User: The target is a bacterial GCN5 family acetyltransferase: MAIRTIAVSDLPAATVLLGQLGYPMPEQEVARRLAAVLGHADHRVWVYDDGGEVVGLLHAFFRPALDKPPEVMVQALVTDATRRSTGVGEALMQVVEAWARERGCQSVALYSRIDRERAHRFYERLGYEKKLASAQLRKALR
The starting minibinder is: MKKKKILVVKLSYKANGKKRKTEIEFDANDENELKAARELIKLFRDEYERTKKSDFKIKIKLKIR

Modelled complex:
Amino acid sequence: MAIRTIAVSDLPAATVLLGQLGYPMPEQEVARRLAAVLGHADHRVWVYDDGGEVVGLLHAFFRPALDKPPEVMVQALVTDATRRSTGVGEALMQVVEAWARERGCQSVALYSRIDRERAHRFYERLGYEKKLASAQLRKALR
Amino acid sequence: MKKKKILVVKLSYKANGKKRKTEIEFDANDENELKAARELIKLFRDEYERTKKSDFKIKIKLKIR
């Protein structure tokens, strides 16, 4: 069992996992987005490879900020639905926390929808503290 | 006004014991898209060098649209 950075041969599994996270899309679109992400040195994508079967995915980035200390943000974490509660998510979080320490960060942060209670319990078990809720505001640009 | 230059990257590889093919188009007039294409090609090359599998093939074409 090994956590490693994503490779091209992981694209089909990544596509399945992103679909399970709620973002279905064709594999070629996953490839295009991955290529864009990898163009940024501050971004990393890890997979959990269980004997040739990729069953977890974590995308994170180092985020400097003017109004707060820099930290690593977890953009996406998904574990294959058949492997939940088997330690895959925890192992991926340990890797991103180690990376954050290497980058000199004192925290790792993420956003999770307020209705994702199982996810919140998972993160709280790992020592994450829920903060005050924020609204997401979005404007489509024409 | 401008004709659109399209960089077409075709990847063949093996995943989960099966041969797979995917084709990605990048706007060659867009510097960020070219950067993304270069990173994808690099990712593919690095995997080939690590594994040396004969199933890994890449084709790159430039098209005008």
């Amino acid at each position: 069992m090994a956590i490693r950075t994503i490779a091209v041969s992981d694209l089909p599994a990544a596509t399945v996992l992103l679909g399970q996270l709620g973002y279905p899309m064709p594999e070629q679109e996953v490839a295009r987005r991955l290529a864009a992400v990898l163009g940024h040195a501050d971004h990393r994508v890890w997979v959990y490879d269980d004997g040739g079967e990729v069953v977890g995915l974590l995308h994170a980035f180092f985020r400097p900020a003017l109004d707060k200390p820099p930290e690593v943000m977890v953009q996406a974490l998904v574990t294959d639905a058949t492997r939940r509660s088997t330690g895959v998510g925890e192992a991926l979080m340990q890797v991103v926390e180690a990376w954050a320490r290497e980058r000199g960060c004192q925290s790792v942060a993420l956003y999770s929808r307020i209705d994702r209670e199982r996810a919140h319990r998972f993160y709280e078990r790992l020592g994450y503290e829920k903060k005050l809720a924020s609204a997401q505001l979005r404007k489509a640009l024409r | 006004m401008k004709k659109k230059k399209i960089l077409v990257v075709k990847l063949s590889y093996k995943a989960n014991g099966k041969k797979r093919k995917t084709e990605i188009e990048f706007d060659a007039n867009d510097e960020n898209e070219l950067k993304a294409a270069r990173e994808l090609i690099k990712l593919f090359r690095d995997e080939y060098e690590r594994t040396k599998k004969s199933d890994f093939k890449i084709k790159i074409k430039l098209k005008i649209r």
Where do they meet?

Advisor: The site is mostly helical, spanning target residues I6 to P12 and E27 to G39. The binder covers it with two strands and a helix. All structures and outcomes here are computed predictions, not measurements.

User: Could you check whether R to K at position 20 with K to R at position 35 gives the target a stronger partner?

Advisor: No, an equivalent one is predicted, so the start remains the running best. The new residues still touch target P12 and G39. A salt bridge to target E27 and a hydrogen bond to the G39 backbone disappear, apparently at little cost.

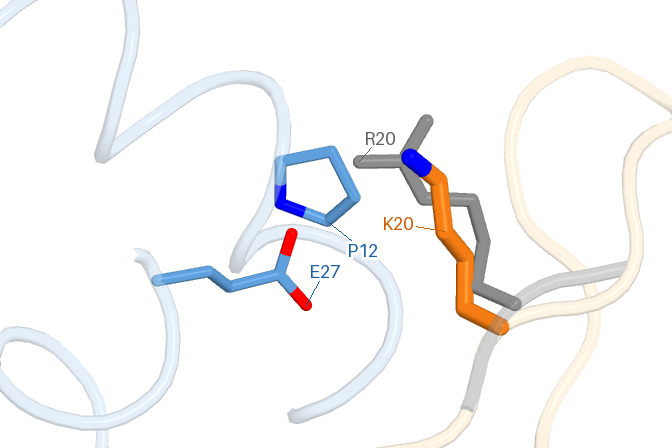
R to K at position 20, with the old side chain gray, the new one orange, and target P12 and E27 blue. The close-ups each come from a single predicted structure, whose polar contacts are dashed; the text counts only contacts that most of the models share.

User: Does the variant with Y to I at position 13 retain less affinity?

Advisor: Yes, it is predicted to retain less, and is dropped. On the first strand, binder Y13 lies against target V8, S9 and P12 and hydrogen-bonds to E27. Isoleucine yields no reliable complex, perhaps because it cannot cover that patch as a ring does.

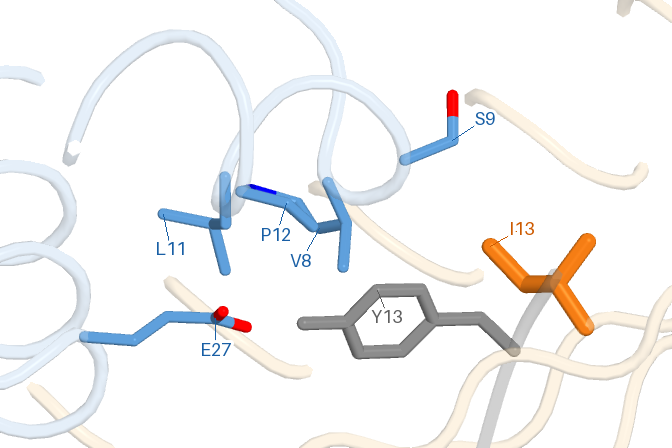
Y to I at position 13, beside target V8, S9, P12 and E27.

User: Does I to F at position 24 reduce affinity?

Advisor: Yes, predicted affinity decreases, so isoleucine stays. It rests on target A31 and R32 from the second strand. With phenylalanine the binder's placement is uncertain, suggesting limited room.

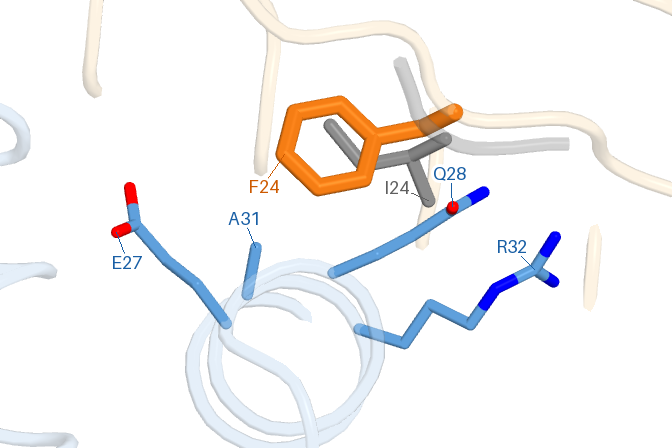
I to F at position 24, near target A31 and R32.

User: True or false: I to W at position 24 with F to Y at position 26 strengthens binding.

Advisor: False; modelled binding gets far weaker, and neither is kept. Binder F26 only grazes target R32, and the variant has no dependable pose. Crowding at position 24 would fit again, though either swap could contribute.

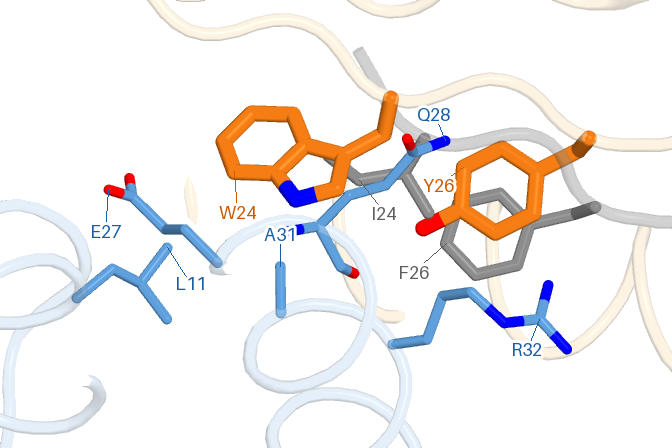
I to W at position 24 and F to Y at position 26, near target A31 and R32.

User: Does R to H at position 20 with T to Y at position 22 make a stronger partner?

Advisor: Yes, a stronger one is predicted, and it becomes the running best. Binder H20 keeps target P12 but loses the E27 salt bridge. Where binder T22 hardly reached the target, Y22 lies against its V8, L11, E27 and A31, plausibly filling unused space. Elsewhere, binder L11, E23 and L40 gain contacts while Y13 and A15 lose some. The trial isolates neither swap.

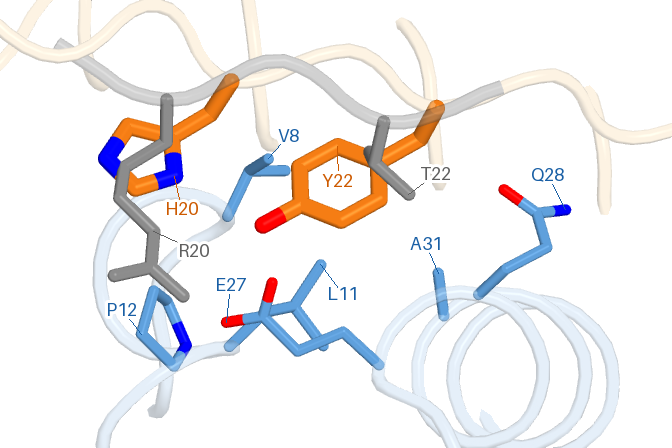
T to Y at position 22 and R to H at position 20, with target V8, L11, P12, E27 and A31.

User: Does the variant with F to A at position 26 and A to P at position 36 retain less affinity?

Advisor: Yes, far less by prediction, so it is discarded. Binder F26 now leans on target A35, while binder A36 skims A35 and G39. No trustworthy pose survives the swaps. Losing the ring may leave a gap, and proline may distort the helix.

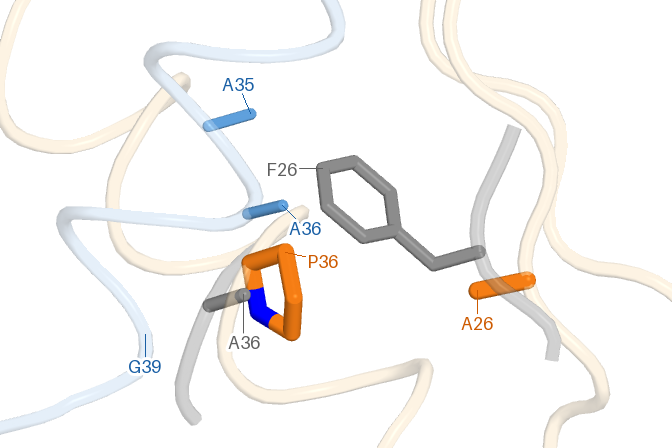
A to P at position 36 and F to A at position 26, by target A35, A36 and G39.

User: Does L to K at position 11 reduce affinity?

Advisor: Yes, computed affinity falls sharply, and leucine stays. Binder L11 touches target V8, whereas the lysine variant cannot be placed reliably. Burying a charge beside valine is probably costly.

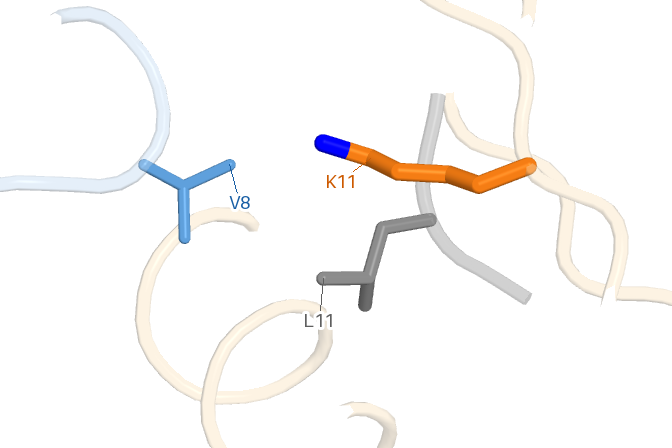
L to K at position 11, next to target V8.

User: True or false: L to I at position 40 with E to Q at position 47 strengthens binding.

Advisor: False; predicted binding gets weaker, and both are dropped. Binder residue 40 shifts from target L38 to A35. Binder Q47 keeps the hydrogen bonds to target V8 and S9 but loses packing against A7 and S9, and binder L11 leaves V8. Looser packing or the missing charge may matter.

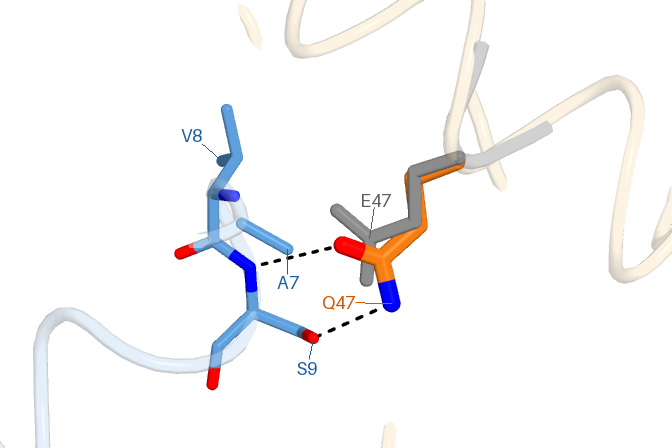
E to Q at position 47, with target A7, V8 and S9.

User: Could you check whether A to Y at position 36 with R to Y at position 50 makes a stronger partner?

Advisor: No, a far weaker one is expected, so the running best stands. Binder A36 and R50 only brush the target, the latter at A7. With no credible pose the cause is unclear, though tyrosine may be too bulky at position 36.

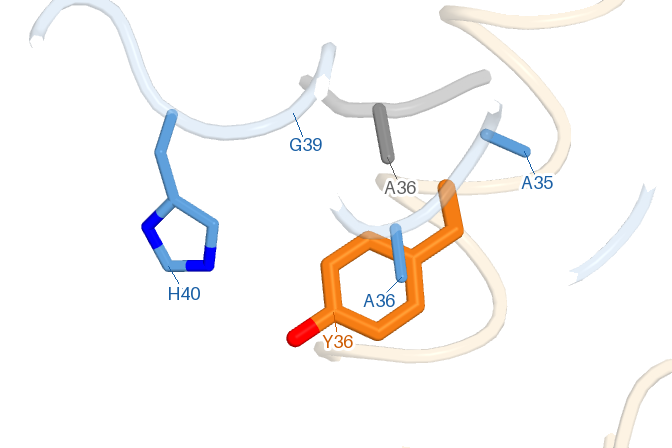
A to Y at position 36, near target A35, A36, G39 and H40.

User: Does the variant with Y to F at position 13 retain less affinity?

Advisor: No, it is predicted to hold more, and becomes the running best. Binder Y13 had already lost its bond to target E27 and was resting only on S9, whereas F13 covers V8, S9 and P12. Shedding an unused hydroxyl may let the ring settle better. Other contacts shift too, including a new hydrogen bond from binder H20 to target E27.

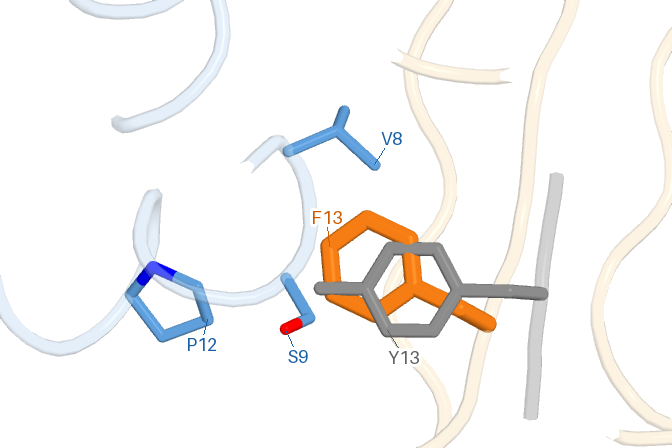
Y to F at position 13, against target V8, S9 and P12.

User: Does F to Y at position 13 with E to L at position 47 reduce affinity?

Advisor: Yes, modelled affinity drops steeply, and neither is kept. No reliable pose emerges, although the previous running best had one with Y13, which points to position 47. Binder E47 hydrogen-bonds to target S9 and the backbone of V8 and S9, something leucine's side chain cannot do.

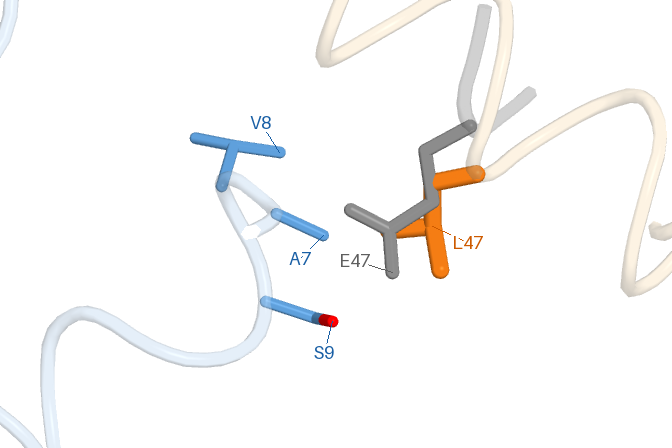
E to L at position 47, beside target A7, V8 and S9.

User: True or false: A to V at position 15 strengthens binding.

Advisor: True, predicted binding improves, and valine is carried forward. Binder A15 scarcely reaches target S9 and P12, while V15 sits against S9. The slightly larger side chain probably closes a gap.

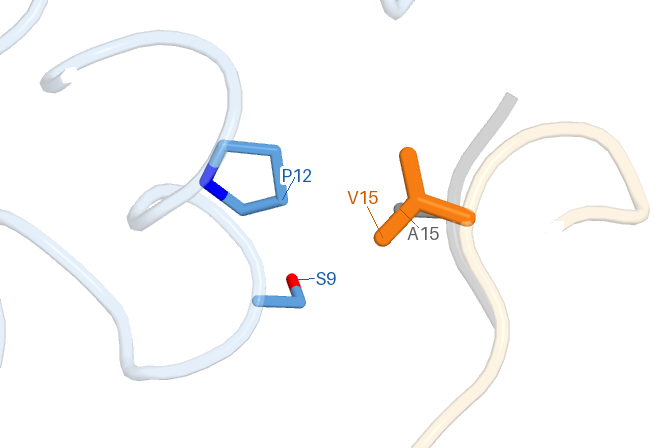
A to V at position 15, with target S9 and P12.

User: Does E to M at position 23 with F to P at position 44 give the target a stronger partner?

Advisor: No, a far weaker one is predicted, and both are rejected. Binder E23 bonds through its backbone to target Q28, and binder F44 touches target V8. The variant lacks a convincing pose. Proline could both remove that packing and break the helix, but its effect is not isolated.

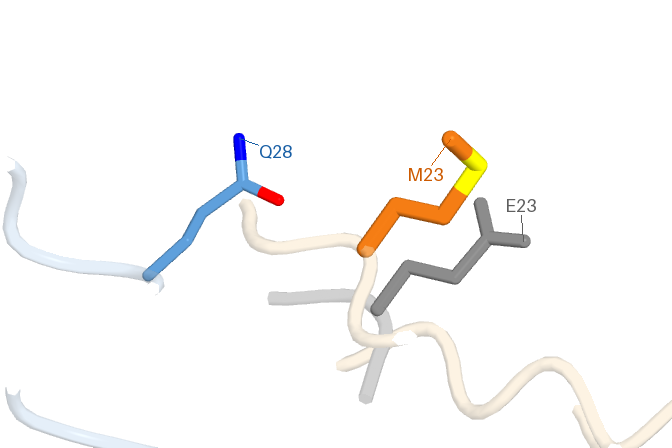
E to M at position 23, near target Q28.

User: Does the variant with V to L at position 15 and E to K at position 39 retain less affinity?

Advisor: Yes, less by prediction, so it is set aside. Binder residue 15 moves from target S9 to P12, and binder K39 still meets target L38. Further off, binder E25 and E33 lose their backbone hydrogen bond and salt bridge to target R32, which may explain the decline.

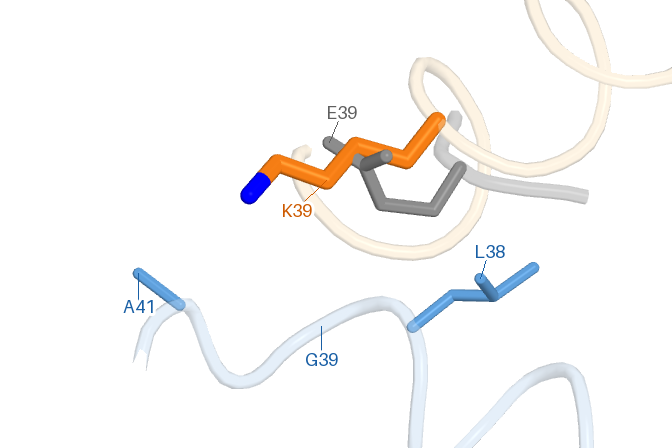
E to K at position 39, by target L38, G39 and A41.

User: Does I to V at position 24 with E to A at position 39 reduce affinity?

Advisor: No, predicted affinity increases, making this the running best. Binder V24 keeps target R32 but gives up A31, and binder A39 still touches target L38. Smaller side chains may ease the fit, but the contacts explain neither the gain nor which swap supplies it.

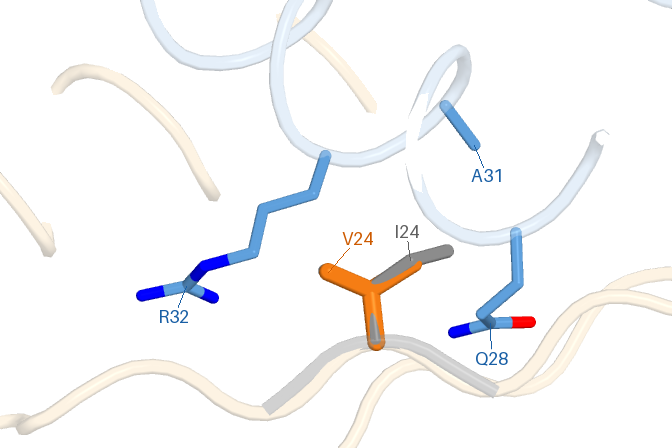
I to V at position 24, with target Q28, A31 and R32.

User: True or false: K to R at position 35, on its own, strengthens binding.

Advisor: False; computed binding is essentially unchanged, so lysine stays. Arginine keeps the contact with target G39 and adds a hydrogen bond to its backbone, which seems to be worth little.

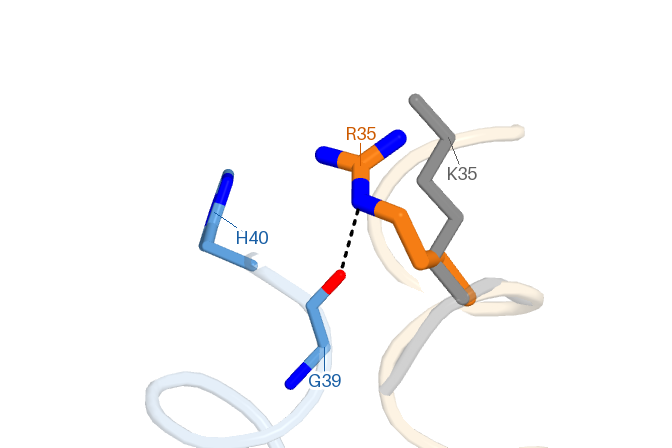
K to R at position 35, beside target G39 and H40.

User: Could you check whether E to D at position 23 makes a stronger partner?

Advisor: No, an equivalent one is predicted, and glutamate stays. Both make the same backbone hydrogen bond to target Q28, so side-chain length probably matters little.

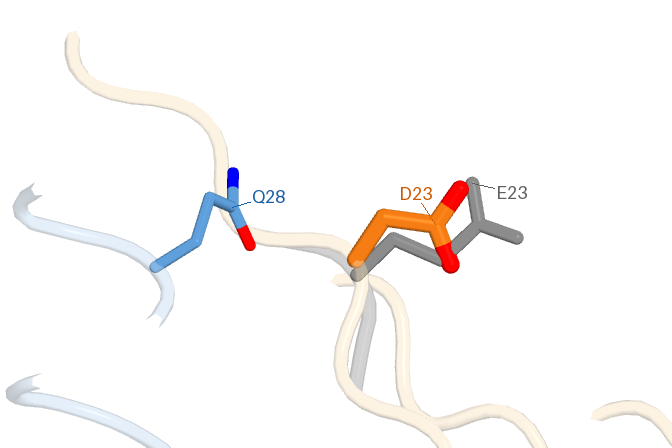
E to D at position 23, next to target Q28.

User: Does the variant with F to L at position 13 and A to I at position 36 retain less affinity?

Advisor: Yes, it is predicted to retain far less, and is dropped. Binder L13 still touches target V8 and S9, but binder residue 36 slides from target A35 to A36. Among other shifts, binder Y22, E23 and F26 lose target A31, Q28 and A35 respectively. The lost ring, the added bulk or both may unseat the second strand.

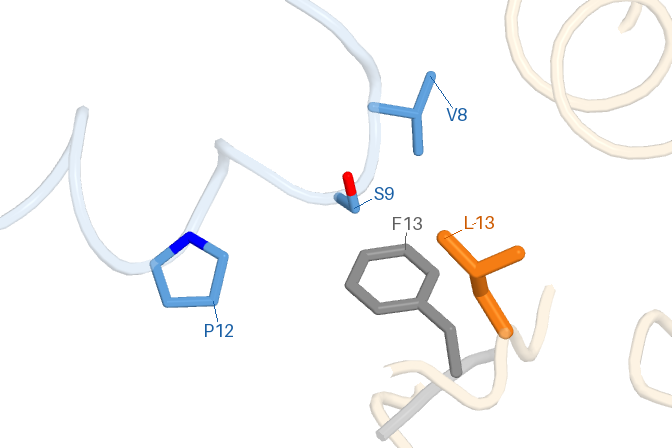
F to L at position 13, against target V8, S9 and P12.

User: Which design is best overall?

Advisor: The one carrying F13, V15, H20, Y22, V24 and A39: MKKKKILVVKLSFKVNGKKHKYEVEFDANDENELKAARALIKLFRDEYERTKKSDFKIKIKLKIR
It is predicted to bind far better than the start, and its interface is modelled with confidence.

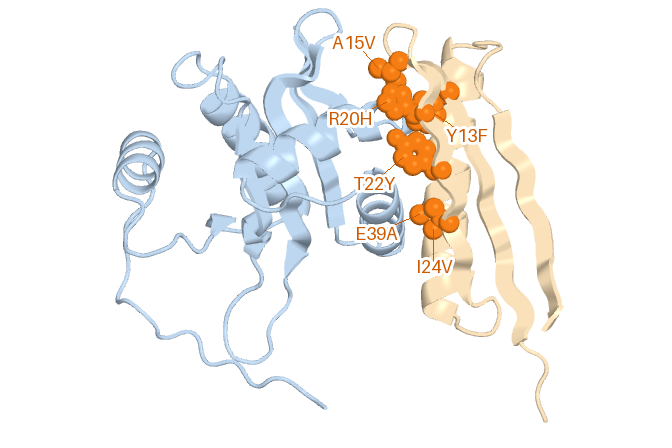
The final complex, with the target pale blue, the binder pale orange and side chains that differ from the start as orange spheres.

User: What does this target want from a binder?

Advisor: The predictions favor nonpolar cover around target V8, S9 and P12, from binder L11, F13, V15, L43 and F44, with E47 supplying hydrogen bonds. On the second strand they favor H20 and Y22 together near target E27, a compact residue at position 24, and F26 against target A35. Backbone bonds from binder positions 23 and 25 and a salt bridge from E33 hold target Q28 and R32. The best design has alanine at helix positions 36 and 39, though these only changed alongside other swaps.

They disfavor lysine at binder position 11, isoleucine at 13, aromatic rings at 24 and leucine at 47. On the weaker evidence of paired swaps, they also argue against bulk at position 36 and proline in the helix.